Substitutions in a minibinder against a Prevotellaceae thioredoxin family protein

The target was a thioredoxin family protein from Prevotellaceae, possibly a single domain of it. The site combined a hydrophobic patch, formed by strands and adjoining loops, with exposed backbone groups available for hydrogen bonding.

Target sequence: MKIRHALALAAVTLALTSACQQGKTKSQSTTGTTQADTAQRAANNEQELRISFTMPDINGNDVSVTDEFAKHKITVVDFWASWCGPCRQEMPNLVKTYNDYKDKGLGIIGVSLDEHKEQWADAVSTMNMTWTQLSDLQGWNNSAAKMYGIQAIPFTIIVDNTGKVIAAGLRGDDLTTFIASRLGHSGTADTQR

Starting binder, 86 residues: SLREEVREDQVRGFKEIERKGLSKEELFEEFLKFMEEIGRKYRVSEEQIRILREQLEEAFREMPSGIGNLKFIFKNYFLQVVEENQ

The predicted pose of the binder on its target:
Amino acid sequence: MKIRHALALAAVTLALTSACQQGKTKSQSTTGTTQADTAQRAANNEQELRISFTMPDINGNDVSVTDEFAKHKITVVDFWASWCGPCRQEMPNLVKTYNDYKDKGLGIIGVSLDEHKEQWADAVSTMNMTWTQLSDLQGWNNSAAKMYGIQAIPFTIIVDNTGKVIAAGLRGDDLTTFIASRLGHSGTADTQR
Amino acid sequence: SLREEVREDQVRGFKEIERKGLSKEELFEEFLKFMEEIGRKYRVSEEQIRILREQLEEAFREMPSGIGNLKFIFKNYFLQVVEENQ
Repeated sequence: MKIRHALALAAVTLALTSACQQGKTKSQSTTGTTQADTAQRAANNEQELRISFTMPDINGNDVSVTDEFAKHKITVVDFWASWCGPCRQEMPNLVKTYNDYKDKGLGIIGVSLDEHKEQWADAVSTMNMTWTQLSDLQGWNNSAAKMYGIQAIPFTIIVDNTGKVIAAGLRGDDLTTFIASRLGHSGTADTQR
Repeated sequence: SLREEVREDQVRGFKEIERKGLSKEELFEEFLKFMEEIGRKYRVSEEQIRILREQLEEAFREMPSGIGNLKFIFKNYFLQVVEENQ
């Protein structure tokens, strides 16, 4: 039985093309005014801002954030620390928002700028932060914070399921309102206003 | 490293611009001018600057407002272009 040298332009090309299938141009007009503009925008979108890193969780297991992003429609990457007063003041709202939207496609990843695991873990437990929690315990030298130029906390980055950045720097009600606009409002009541 | 040099230039330049107390639209234009200036230092071509400007304008329109968001998109879109030129 001879082994044929198959011209295996195989699954590798499919994997690359599936990563580009974020529905950017598919639902738009098929006969758009400028096909050249569409191709140019597609090439420019290969330079879209994306979040990608690996960091240990509370148990010391390495977690790839891109694997976590893929599980949700949108993910909030929340830069915080247990020693951060404003972060703690915002946390009840973030917990409520998570509980309201976790079954509607919301993920959250905490990135802590703590230096001491016990303080970090205690804060996570006390404030009911039930989502993925990551830290390298390096304080302001946290590798993700340095990578993305995070110089003040709290700071949030919101990504789609591919890790494409869709919002940054939202806090409080602005954060919740954005999430609601992307995932649908909690509740279906038509409140005449 | 190259990333660290870019970050240091960005930190200094953005702090200078932020102190001016400008409107969001004026800050956008000042950050654009600054990005174009340091683009020459990091071998960002005129074509890349033009494309990057369009991306930043689109992001500015589509993303929620705020100076934190504005700084974030400028810092990271520019760094991405610089690193891709390596």

In the starting design, Phe72 of binder helix 4 lay against target Leu49, Ile150, Phe155, Ile157, Val165 and Ala168. On the same helix, Asn69, Lys75, Asn76 and Gln80 hydrogen-bonded to the target backbone at Ala168, Gly149, Tyr148 and Gln47, respectively.

All structures were predicted, and every binding outcome was computed from them rather than measured. Each candidate was built from and compared with the template, the best design up to that point.

(1) G66N + N69G + K75Y was predicted to bind more tightly than the starting design. The hydrogen bond to the target Ala168 backbone passed from Asn69 in binder helix 4 to Asn66 in the preceding loop, which also rested against target Gly169. Binder Tyr75 replaced the lysine's backbone hydrogen bond with packing against target Gly149 and Gln151, where a flat ring may suit the exposed loop. The pose shifted, and the individual contributions could not be separated. All three substitutions were carried forward.

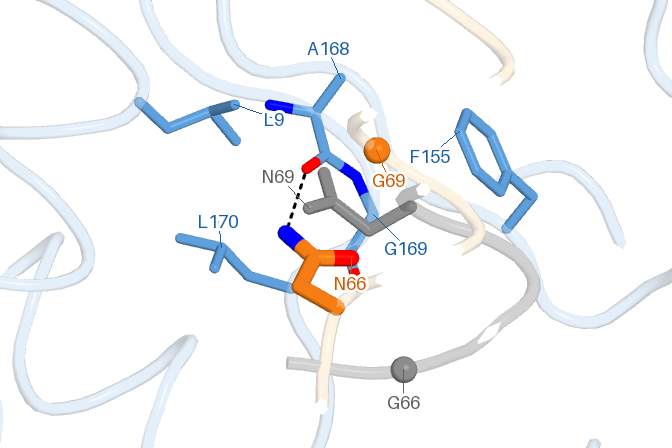
N69G and G66N near target Phe155, Ala168 and Gly169, with the old binder laid onto the new pose (old side chains gray, new ones orange, target residues blue). Only one of the repeated predictions is pictured each time, with dashes for its possible hydrogen bonds; some don't hold up in repeat predictions, and the text doesn't count them.

(2) V81A + E84A outperformed the template in silico and replaced it. In binder helix 4, position 81 had no stable target contact before or after, and Ala84 gained only a glancing one with target Glu46. The binder shifted, moving its Arg7 hydrogen bond from the backbone of target Met147 to that of Lys146. These small changes did not clearly explain the gain.

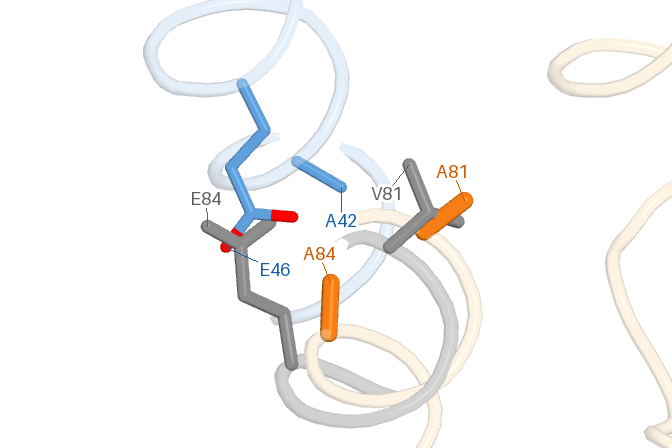
E84A and V81A with target Ala42 and Glu46, the old binder superimposed on the new pose.

(3) V11I + Q55R + F72L was predicted to bind far more weakly and was discarded. No reliable pose was obtained. In the template, binder Val11 had contacted target Gln151, binder Gln55 had lacked a steady partner, and binder Phe72 had covered the hydrophobic patch. The smaller leucine may have filled that patch poorly, although the other substitutions could also have contributed.

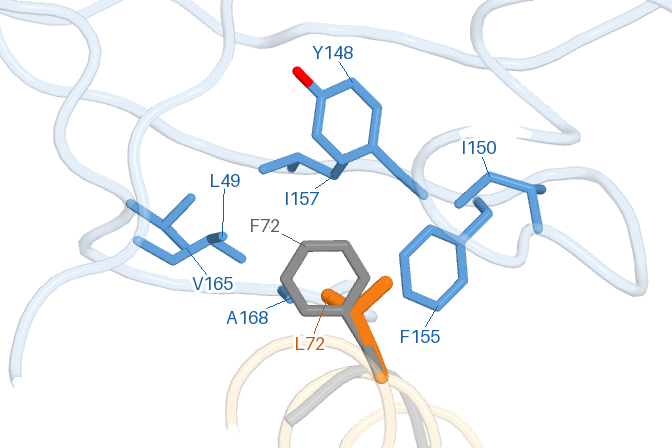
F72L laid onto the earlier pose, among target Leu49, Phe155, Ile157 and Val165.

(4) With G69Q + F72L + A81V, the modelled interaction became much weaker, and the template was kept. Again the binder could not be placed with confidence. Its Gly69 had only grazed target Phe155, Ala168 and Gly169, and its Ala81 had made no lasting contact. F72L, shared with the previous candidate, made loss of the aromatic ring the likeliest cause.

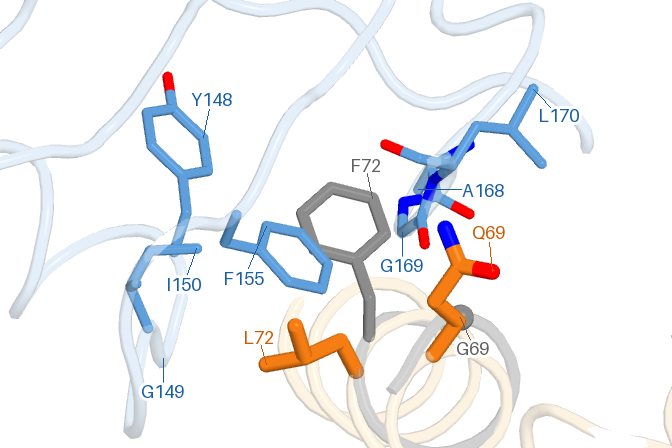
F72L and G69Q laid onto the earlier pose, with target Ile150, Phe155 and Ala168.

(5) R7L + G68S was expected to hurt binding and was not retained. In binder helix 1, Leu7 lay against target Gly149 but could not reproduce the arginine's hydrogen bond to the target Lys146 backbone. Binder Ser68 met target Phe155 more fully than glycine had. In the shifted pose, however, binder Met63 left target Leu170 and Asp174, and binder Phe72 left target Val165, losses that may have outweighed the new packing.

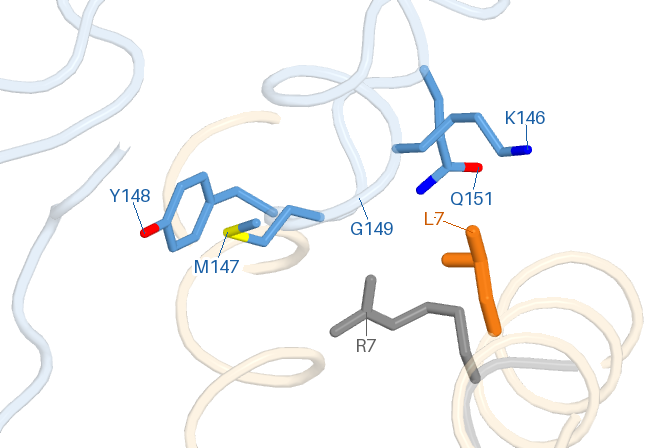
R7L beside target Lys146, Met147 and Gly149.

(6) R7L + N76Q underperformed in silico, leaving the template unchanged. Binder Leu7 again lacked the bond to target Lys146. The longer Gln76 in binder helix 4 kept the hydrogen bond to the target Tyr148 backbone and the contact with target Leu49, but no longer packed against the tyrosine. Binder Met63 lost the same contacts as before, and binder Phe72 lost target Leu49. Both R7L results suggested that the arginine helped hold the binder in position.

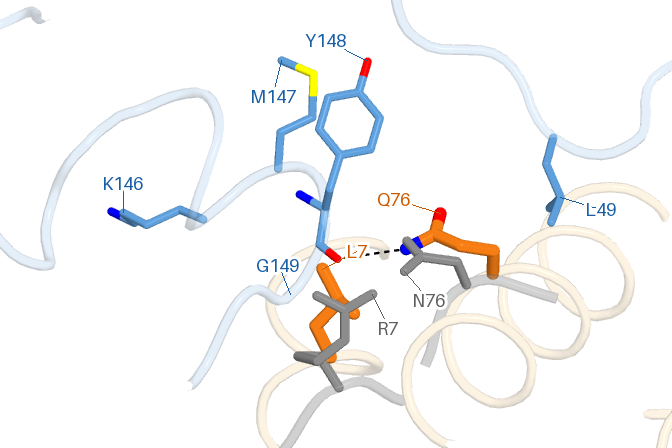
N76Q and R7L with target Leu49, Lys146 and Tyr148.

(7) Q55W + A81V strengthened the modelled interaction and became the template. In binder helix 3, where Gln55 had had no steady partner, Trp55 lay across target Gln47, Glu48 and Leu49. Binder Val81, a return to the starting residue, only brushed target Asn44, and binder Tyr77 left target Leu49 as the pose adjusted. Coverage of the loop by the broad indole ring was a plausible source of the gain, though it was not tested alone.

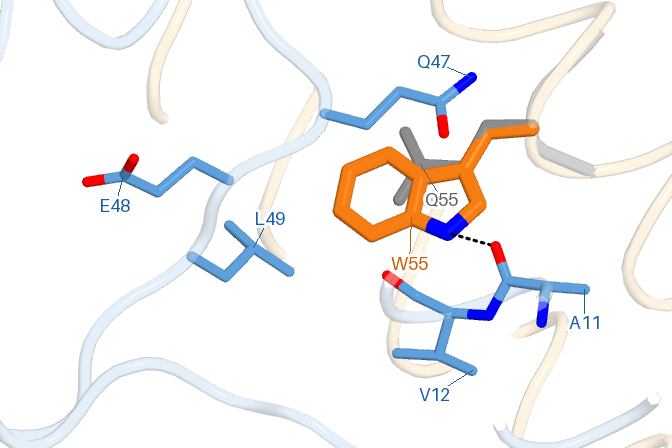
Q55W with target Gln47, Glu48 and Leu49, the old binder superimposed on the new pose.

(8) R3K + I51M was predicted to bind more weakly and was set aside. Arg3 in binder helix 1 had hydrogen-bonded to the target Met147 backbone, whereas lysine made no stable contact, perhaps for lack of the guanidinium group's reach and multiple donors. In binder helix 3, the change from Ile51 to methionine moved the packing from target Asn45 to Glu46.

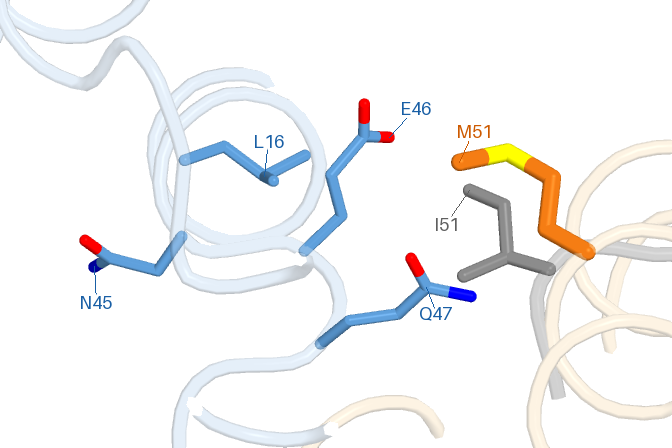
I51M beside target Asn45, Glu46 and Gln47.

(9) R50W + G69Q underperformed the template in silico and was dropped. Neither residue at binder position 50 engaged the target. Binder Gln69 gained both packing and a backbone hydrogen bond at target Ala168, so the contacts did not explain the result. The shifted pose or the cost of an exposed tryptophan may have mattered.

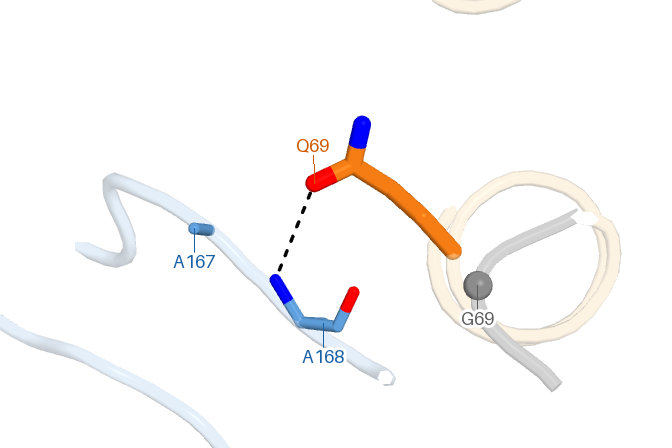
G69Q beside target Ala167 and Ala168.

(10) G68I + N76L was expected to hurt binding greatly and was rejected. Binder Leu76 still contacted target Leu49 and Tyr148 but had no amide to bond with the tyrosine's backbone, possibly leaving a polar group buried without a partner. Binder Ile68 pressed against target Phe155, and its bulk may have displaced the helix. In the altered pose, binder Arg7, Val11 and Asn66 lost their packing against target Gly149, Gln151 and Gly169, respectively.

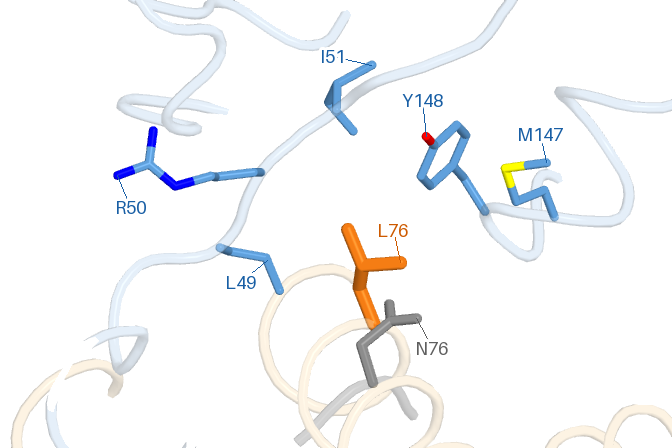
N76L with target Leu49, Met147 and Tyr148.

(11) R3Y + E62M + N76S made the modelled interaction far weaker, and the template stood. No dependable pose emerged. In the template, binder Arg3 and Asn76 had bonded to the backbone of target Met147 and Tyr148, and binder Glu62 had rested on target Leu7. Disturbing both bonds to this short target segment may have removed an important anchor.

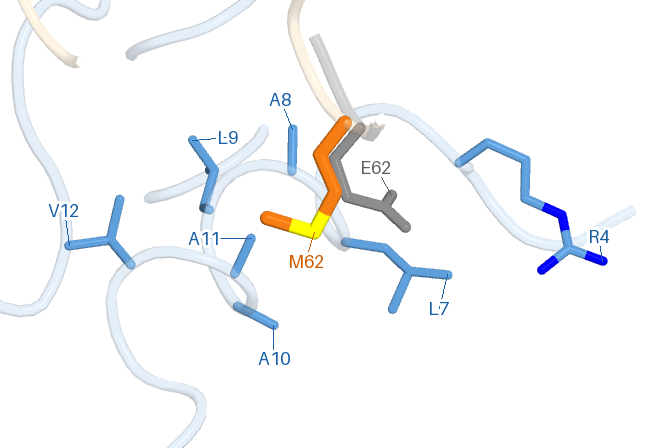
E62M laid onto the earlier pose, near target Arg4, Leu7 and Ala11.

(12) R3Q + W55R was predicted to bind more weakly and was not kept. The shorter Gln3 of the binder scarcely reached target Met147, and binder Arg7 also lost its bond to target Lys146. Binder Arg55 packed against and hydrogen-bonded to target Gln47 but gave up the tryptophan's contacts with target Glu48 and Leu49. The new polar contact apparently did not offset these losses.

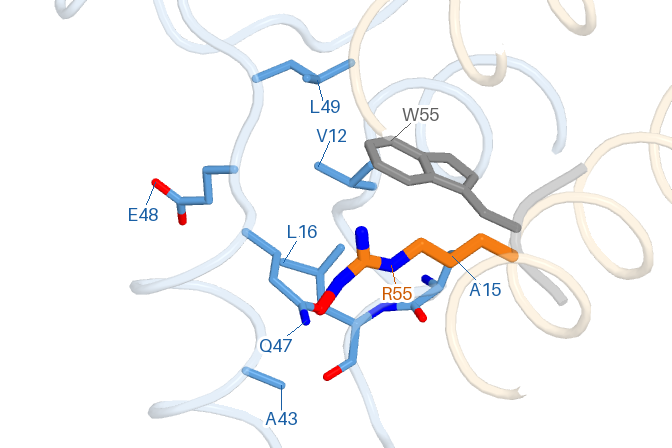
W55R with target Gln47, Glu48 and Leu49.

(13) R3K + E58N + A84E underperformed in silico, so the template was retained. Binder Lys3 again failed to bond to target Met147. Binder position 58 lost marginal contacts with target Ala11 and Gln47, and position 84 lost one with target Asn44. The missing arginine bond, shared with candidate 8, was the simplest explanation.

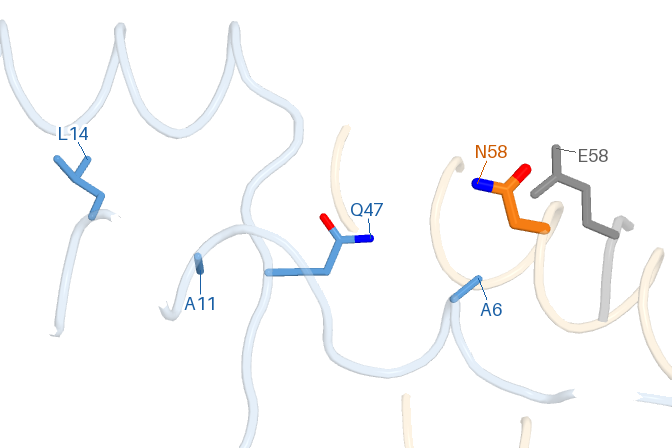
E58N near target Ala11, Leu14 and Gln47.

(14) For E62Q + Y77Q + Q80N, the modelled interaction became weaker, and none of the substitutions was carried forward. Binder Gln77 traded the tyrosine's bond to the target Asn44 backbone for bonds to target Asn45 and the Glu46 backbone, plus packing against target Leu49. The shorter Asn80 of the binder lost the bond to the target Glu48 backbone, and binder Gln62 only skimmed target Leu7. With contacts both gained and lost, the cause remained unclear.

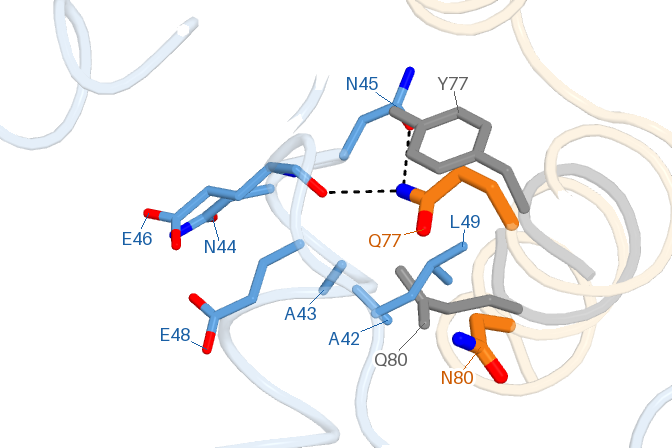
Y77Q and Q80N with target Asn44, Asn45, Glu46, Glu48 and Leu49.

(15) I51Y + F72Y + Y77F was predicted to bind much more weakly and was discarded. No pose could be assigned with confidence. A hydroxyl at binder position 72 may have been poorly tolerated in the hydrophobic patch. However, binder position 77 also lost the hydroxyl that presumably bonded to target Asn44, and binder position 51 became bulkier beside target Asn45.

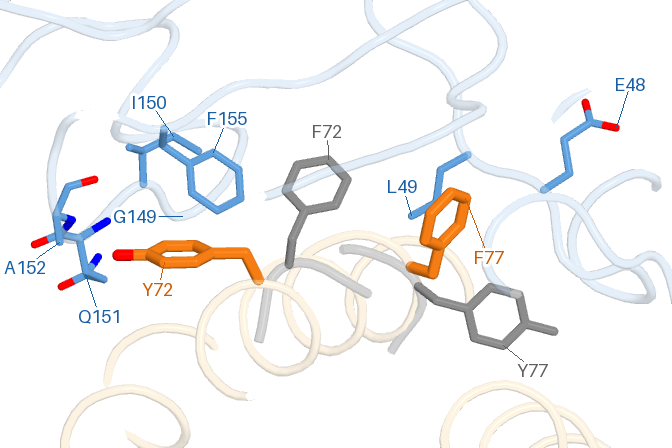
F72Y and Y77F laid onto the earlier pose, with target Glu48, Leu49, Ile150 and Phe155.

(16) N66D + N76Q + Q80E was expected to hurt binding and was not adopted. The binder took a different pose, in which its Asp66 bonded to target Ala168 backbone to backbone and its Gln76 preserved the asparagine's contacts. Binder Glu80 formed a salt bridge with target Arg41 in place of the bond to the target Glu48 backbone. Unlike amides, carboxylates cannot donate hydrogen bonds, which may have made them poorer partners for exposed backbone.

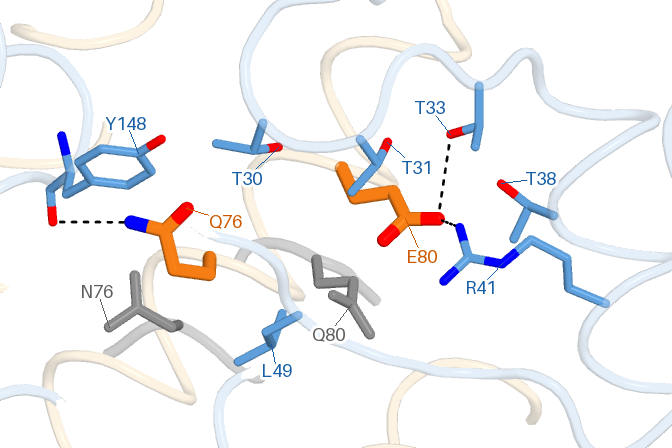
N76Q and Q80E with target Arg41, Leu49 and Tyr148.

The best design overall was candidate 7, which carried Q55W + G66N + N69G + K75Y + E84A and was predicted to bind far more tightly than the starting design, with a confidently modelled interface.

Final sequence: SLREEVREDQVRGFKEIERKGLSKEELFEEFLKFMEEIGRKYRVSEEQIRILREWLEEAFREMPSNIGGLKFIFYNYFLQVVEANQ

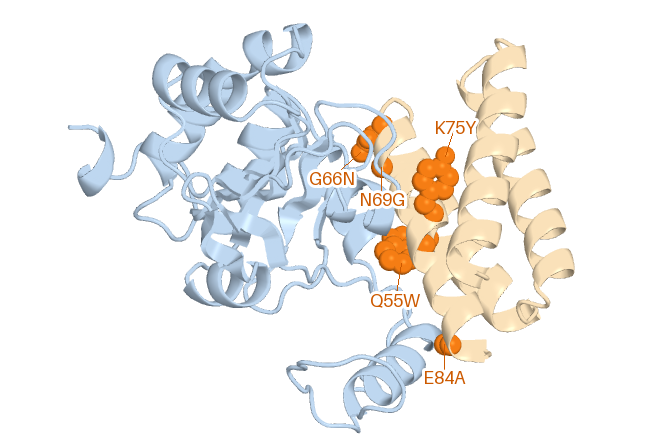
The final complex, with the target pale blue, the binder pale orange and the side chains that differ from the start as orange spheres.

Because substitutions always came in groups, the preferences at single positions were inferences. The predictions favored a binder with Phe72 on the target's hydrophobic patch and further aromatic rings on the adjoining loops, Trp55 across target Gln47 to Leu49 and Tyr75 on target Gly149. Around these, they favored hydrogen-bond donors able to reach the target backbone: arginines at binder positions 3 and 7, asparagines at 66 and 76, tyrosine at 77 and glutamine at 80. They disfavored combinations that put leucine or tyrosine at binder position 72, enlarged its Gly68 or Gly69, or changed the length or chemistry of those donors, even when new contacts appeared in exchange.